Engineer: This site on shikimate kinase from Eubacteriales mixes hydrophobic side chains with charged ones, mostly on helices. A binder has to cover the oily patches without stranding the charges away from water. Ours is a nanobody, numbered sequentially rather than by an antibody scheme.

Target: MKNVILIGFMGAGKTTVGERYAKKHGLPMVDTDWLIEERAGMTISEIFAQKGEDEFRRTETAVLQTLLSDTQEKVISVGGGLPLREENRRLLKQLGTVIYLEVNPDTVLKRLKGDTTRPLLQGGDVTRRVEELIAARGPIYREAAGLIVDVNGRSVGEIVTELEERMGFE

Starting binder: QGQLVESGGGLVQPGGSLRLSCADAGRFFGLSDMAWYRQAPGKERELVARITSGGRTNYADFVKGRFTISRDNAKSTLYLQMNSLKPEDTAMYYCARFSRLEGNKLYWGQGTRVTVSA

Folding the sequences together gives this model.
Amino acid sequence: MKNVILIGFMGAGKTTVGERYAKKHGLPMVDTDWLIEERAGMTISEIFAQKGEDEFRRTETAVLQTLLSDTQEKVISVGGGLPLREENRRLLKQLGTVIYLEVNPDTVLKRLKGDTTRPLLQGGDVTRRVEELIAARGPIYREAAGLIVDVNGRSVGEIVTELEERMGFE
Amino acid sequence: QGQLVESGGGLVQPGGSLRLSCADAGRFFGLSDMAWYRQAPGKERELVARITSGGRTNYADFVKGRFTISRDNAKSTLYLQMNSLKPEDTAMYYCARFSRLEGNKLYWGQGTRVTVSA
């Protein structure tokens, strides 16, 4: 009935935490970006290039509306930009418990750096840009969330345990 | 938002080569997927090549091994090496940057013209 919905920045661990929680509780897992690409039959960058941003944003909302008609409880990982529109925030709250995996800039940078074997970033400009992005979007994610979970310095297992406690599992 | 600026276009004979560059003065180049698109007069814009932030590449079928996309994250610059150019490669070539970190946003440059004629 009530979906477990993960929002937050890229690098917050939505996929990893979501997969672990879903496996432990025998739930299917979906990702809104995957569903958008399935619905469109093309990648998100191709949707932008061929159909434009307005069509992409309408597809984001359409995916949420389709999820509302599905009675199977799931773990839903949400693309980072989707909660920025008020209409989508209202739909997410109807879908279930919205959980913001809150991350600080240092953790984001460490996790993004660790995904490549080459120098990905140089200088402090990227650090400042990530700080600005988090500061701008954090209040929006907090407004959207029913629960806020700090992920900094914690293992996936610790985060899943907190989710279980706050969602009422033992 | 960054400004993407393409350069390196020009007039070249069939069979010739050009190297296109795209400088990104903006944010998050190294964390973004990059692509080259092209548009011939009266035609729709079409993908030429893409390269992910991690370096994985994909090419349109018409490229057939003639073009190579690459990136230098330290210089925030995207490249397209174009060899064995044909008249049908004549088009405006656009750099594109796709940022998942910024919430799935696509940014375009203003383009550089490539003309292939005898």

Analyst: The structures and outcomes are all computed predictions, so experiments might show something different.

Engineer: The first trial is F28L+K105D. Binder F28, in CDR1, rests against target R129 and V130, while K105, in CDR3, only grazes target F48 and R57. Better, worse or a tie?

Analyst: Predicted to be far worse, so the start remains the parent sequence. No reliable binding arrangement emerges, and this pair alone cannot tell us which replacement is responsible.

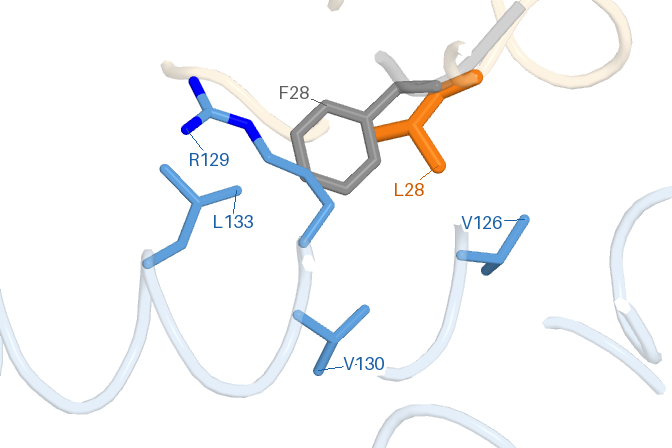
F28L near target V126, R129, V130 and L133, with the old side chain gray, the new one orange and target residues blue. Throughout, dashed lines are the polar contacts of just the one model drawn; the description keeps to bonds found in a majority of the models.

Engineer: Binder G103, in CDR3, makes a backbone hydrogen bond to target R57. Does G103H favour binding or disfavour it?

Analyst: The prediction disfavours it. The new contacts are uncertain, but the loop may need glycine's small size or backbone freedom here.

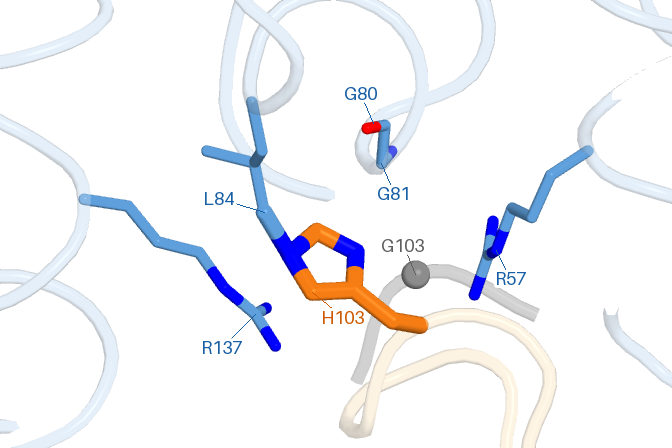
G103H beside target R57, G80, G81 and R137.

Engineer: Next door, binder N104 hydrogen-bonds to target D33, lies against I44 and F56, and makes a backbone hydrogen bond to R57. Is the effect of N104R on affinity positive, negative or null?

Analyst: Strongly negative in the model, with no dependable placement. Arginine could pair with an aspartate in principle, but is probably too long for the space asparagine occupies.

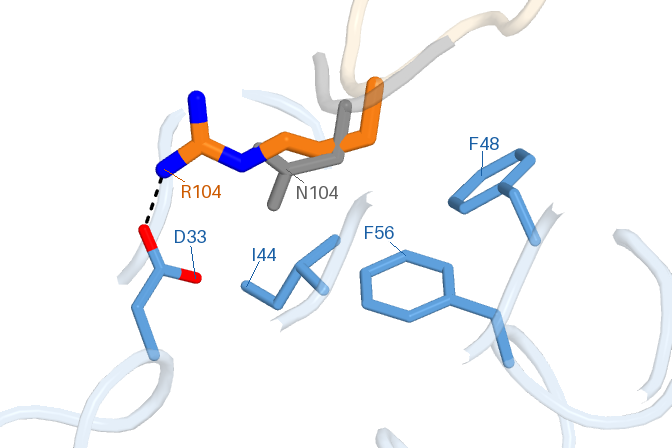
N104R among target D33, I44, F48 and F56.

Engineer: Binder L106, in CDR3, sits against target F48 and A49. Is L106V a stronger binder than the parent sequence?

Analyst: No, it is predicted to be much weaker. Its contacts are unresolved, though the shorter valine may fail to reach that hydrophobic helix surface.

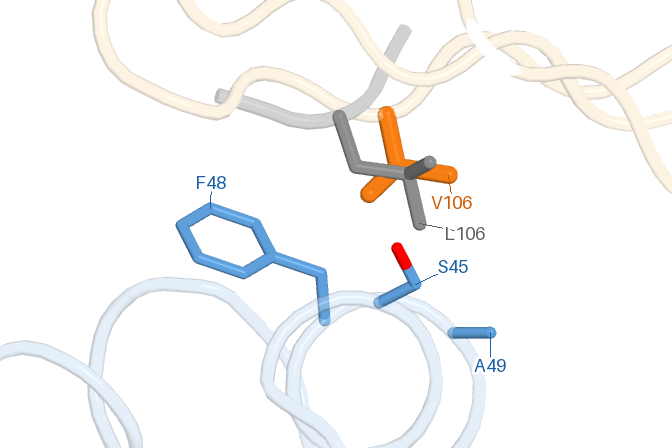
L106V with target S45, F48 and A49.

Engineer: Binder F28 contacts target R129 and V130, and E102, in CDR3, has a backbone hydrogen bond to target R137. If we introduce F28Y+E102P, should we expect improvement?

Analyst: No, expect a steep decline, with no trustworthy model of the complex. Proline may distort the loop, or tyrosine's hydroxyl may be awkward to bury, but their effects cannot be separated.

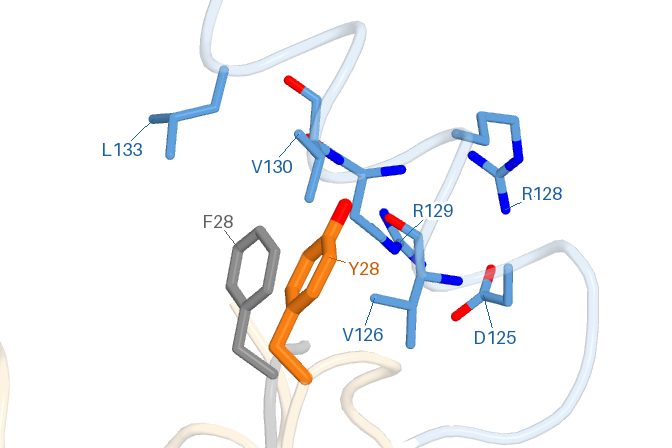
F28Y, laid onto the earlier design's pose, near target V126, R129, V130 and L133.

Engineer: Binder R27, in CDR1, presses against target R129, another positive charge. Binder L101, in CDR3, touches target L133 and makes a backbone hydrogen bond to R137. Might R27D+L101I bind more poorly?

Analyst: No, it is expected to bind better, and it becomes the parent sequence. D27 forms a salt bridge with target R129, although it lies near the negative D125. I101 keeps the backbone bond and meets target F9 and M10. Relief of repulsion and better hydrophobic fit are both plausible, and neither replacement can take sole credit.

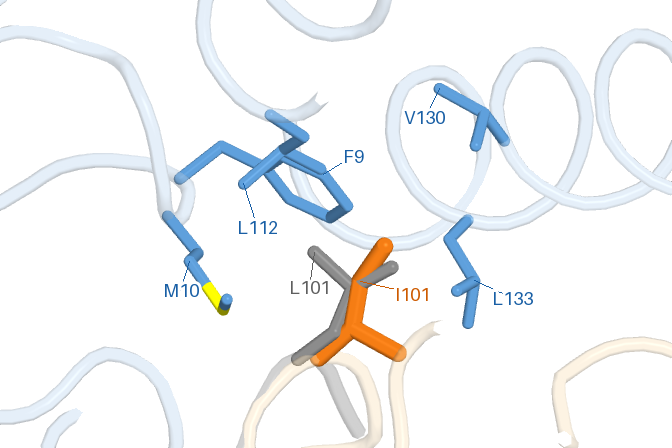
L101I among target F9, M10, L112, V130 and L133.

Engineer: Binder F28 now lies against target R129 and L133. How would you tag F28L alone: better, worse or tie?

Analyst: Better, by prediction, so it joins the parent sequence. L28 keeps the contact with target R129, while binder D27 loses its salt bridge and settles against target D125. Those contacts do not readily explain the gain, though leucine may simply fit more comfortably. This casts suspicion on K105D in the first trial, with the caveat that the background differs.

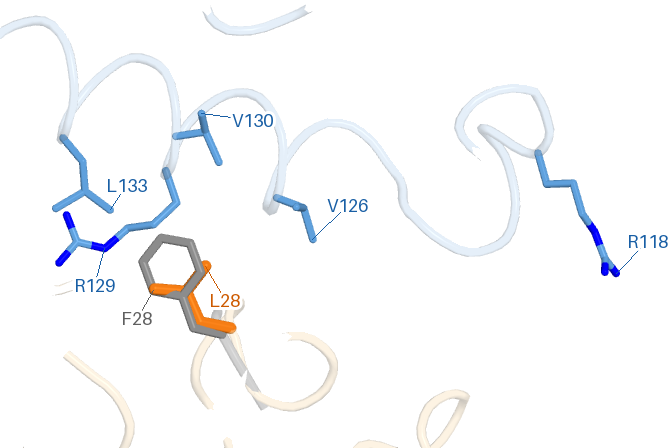
F28L with target R118, V126, R129, V130 and L133.

Engineer: Binder G103 and N104 both make backbone hydrogen bonds to target R57, and N104 also engages D33, I44 and F56. Does G103D+N104E favour binding or disfavour it?

Analyst: It heavily disfavours predicted binding, and the geometry is uncertain. Glutamate may repel target D33, and losing glycine may strain the loop. Either or both could be at work.

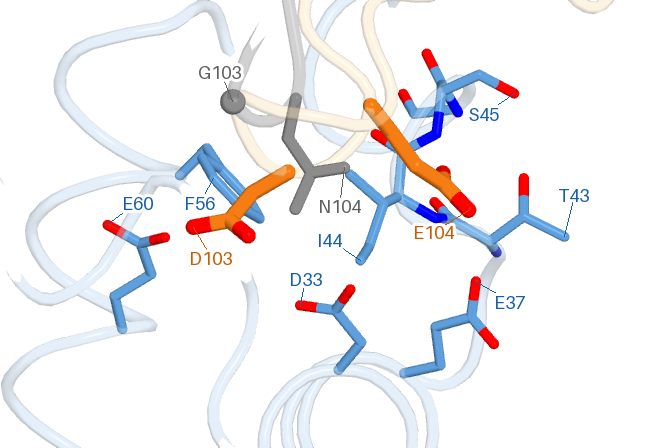
G103D+N104E, laid onto the earlier design's pose, near target D33, I44, S45 and F56.

Engineer: Binder L28 leans on target R129. Is the effect of L28Q positive, negative or null?

Analyst: The computed effect is sharply negative, with no convincing bound position. Glutamine is similar in size but polar, which suggests this spot prefers a hydrophobic group, perhaps against the hydrocarbon stretch of the arginine.

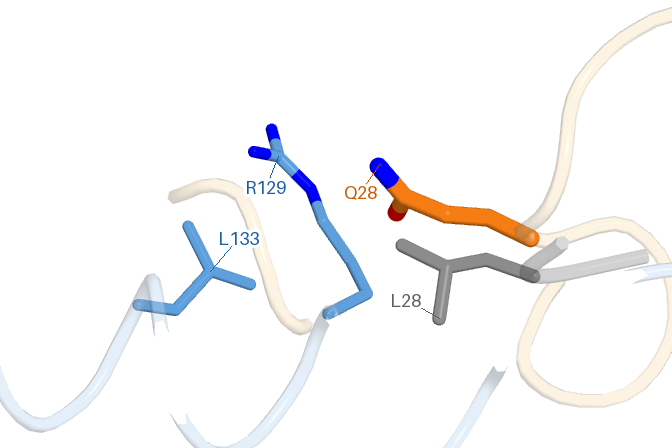
L28Q beside target R129 and L133.

Engineer: Return to binder L106, on target F48 and A49. Is L106Y stronger than the parent sequence?

Analyst: No, it is modelled as far weaker. Tyrosine touches target S45 and F48 but leaves A49, and binder F98 loses its own contact with S45. The ring seems to disturb its neighbour's packing. Taken with valine, this points to a need for leucine's particular shape.

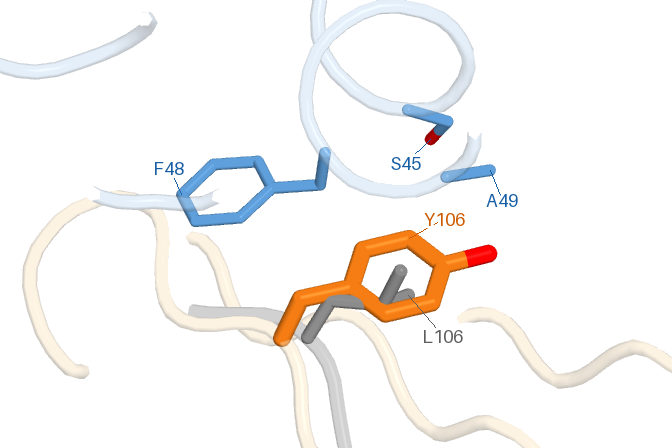
L106Y with target S45, F48 and A49.

Engineer: Binder L31, in CDR1, contacts target L112 and K113. Should we expect L31I to improve things?

Analyst: No, expect no meaningful change, and the parent sequence keeps L31. Isoleucine only brushes target L112 and L121, so close packing here probably contributes little.

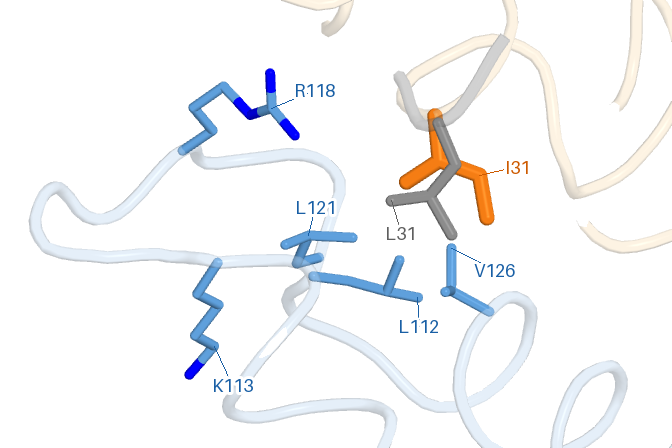
L31I near target L112, K113 and L121.

Engineer: L106K puts a charge where the binder's leucine covers target F48 and A49. Might it bind more poorly?

Analyst: Yes, much poorer binding is expected. The model cannot place it reliably, but a phenyl ring and a methyl group would probably do little to repay lysine for the water it gives up.

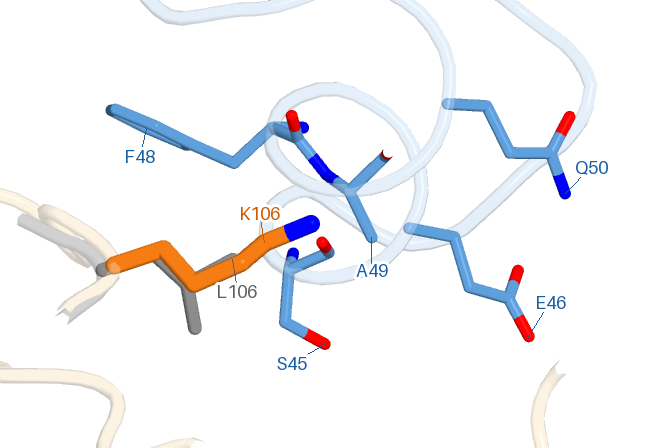
L106K, laid onto the earlier design's pose, near target S45, E46, F48 and A49.

Engineer: Binder L28 touches target R129, while K105 skims target F48, E53 and R57. Is L28F+K105G better, worse or a tie?

Analyst: Far worse in the prediction, with no clear binding arrangement. Restoring phenylalanine undoes an earlier gain, and glycine may loosen CDR3. Both variants that lose K105 fare badly, hinting that it matters despite its faint contacts, though neither isolates it.

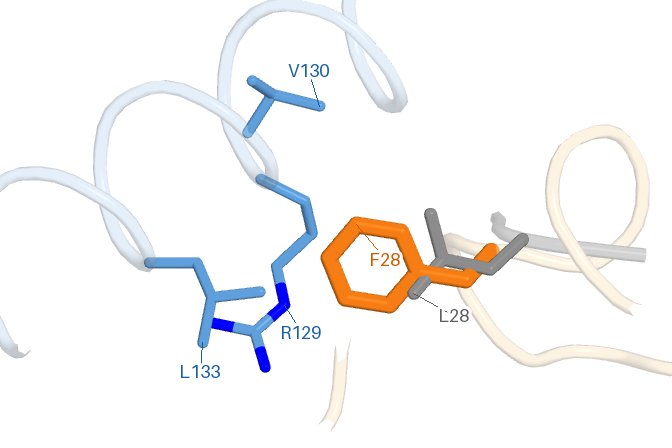
L28F beside target R129, V130 and L133.

Engineer: In the parent sequence, binder E102 has a salt bridge to target R129 as well as its backbone hydrogen bond to R137. Does E102Q favour binding or disfavour it?

Analyst: Disfavours it, by a wide computed margin. Glutamine retains the backbone bond and touches target L133, but the salt bridge is gone. Since the two side chains are nearly the same shape, the negative charge is probably what counts.

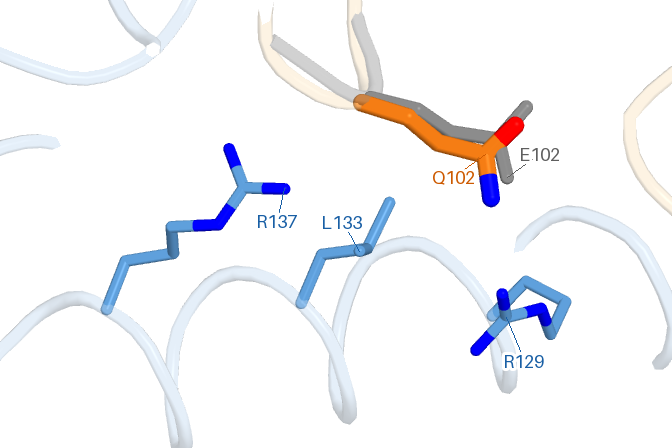
E102Q with target R129, L133 and R137.

Engineer: Binder R100, in CDR3, lies on target M10, and G103 has its backbone bond to target R57. Is the effect of R100I+G103D positive, negative or null?

Analyst: Predicted to be very negative. I100 hardly reaches M10. D103 contacts target G80, hydrogen-bonds to the backbone of G81 and forms a salt bridge with R137. But the binder shifts: F98 leaves target I44 and F48, and I101 loses its backbone bond to R137. The new polar contacts apparently cannot offset the disruption, which cannot be assigned to either replacement alone.

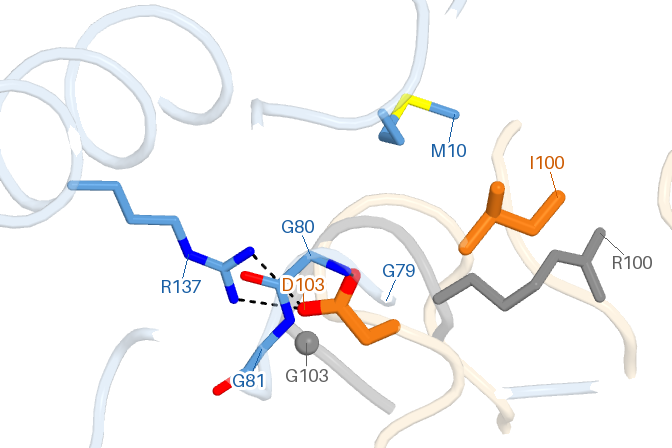
R100I+G103D near target M10, G80, G81 and R137.

Engineer: L28A trims the binder side chain that rests on target R129. Is that variant stronger than the parent sequence?

Analyst: No, it is expected to be much weaker. Alanine scarcely meets R129. Binder L31 picks up target V126, but D27 comes near the like-charged target E132. Position 28 seems to need enough hydrophobic bulk, and the added repulsion may contribute too.

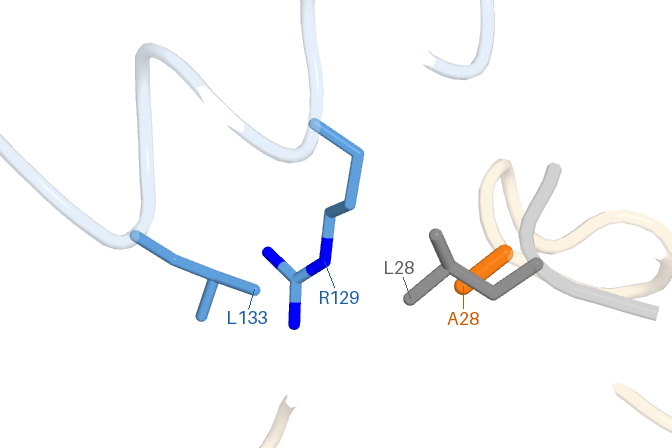
L28A beside target R129 and L133.

Engineer: Which design ranks best overall?

Analyst: The one carrying R27D+F28L+L101I. It is predicted to be far better than the start, with moderate confidence in its interface.

Final binder: QGQLVESGGGLVQPGGSLRLSCADAGDLFGLSDMAWYRQAPGKERELVARITSGGRTNYADFVKGRFTISRDNAKSTLYLQMNSLKPEDTAMYYCARFSRIEGNKLYWGQGTRVTVSA

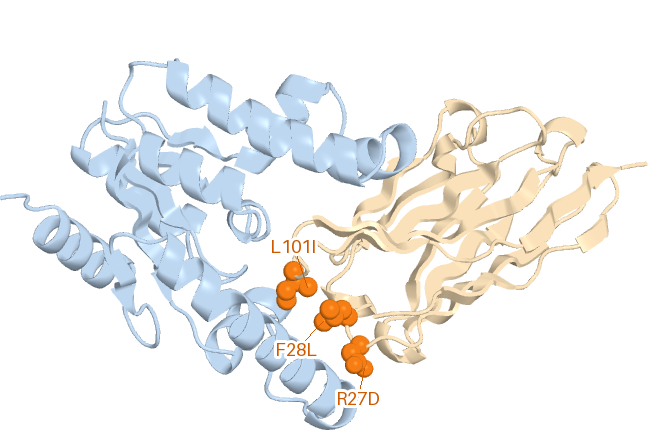
The whole final complex, with the target pale blue, the binder pale orange and the side chains of R27D+F28L+L101I as orange spheres.

Engineer: What does this target want from a binder?

Analyst: The predictions favour an interface carried by CDR3. Hydrophobic F98 and L106 cover the target patch formed by I44, S45, F48 and A49, with framework Y37 and W108 also on A49. Binder R100 lies on target M10, and I101 meets F9, M10 and L133. Among the polar contacts, a negative E102 pairs with target R129, a compact N104 hydrogen-bonds to target D33, and backbone bonds tie binder positions 101 to 104 to target R137 and R57.

In CDR1, they favour leucine at 28, moderately sized and hydrophobic, while 31 accepts leucine or isoleucine. D27 and I101 are supported only as a pair.

They argue against a tiny or polar residue at binder position 28, neutralising 102, enlarging G103, long charged side chains at 104, and shorter, aromatic or charged substitutes for L106. Keeping K105 is prudent, although that evidence is indirect.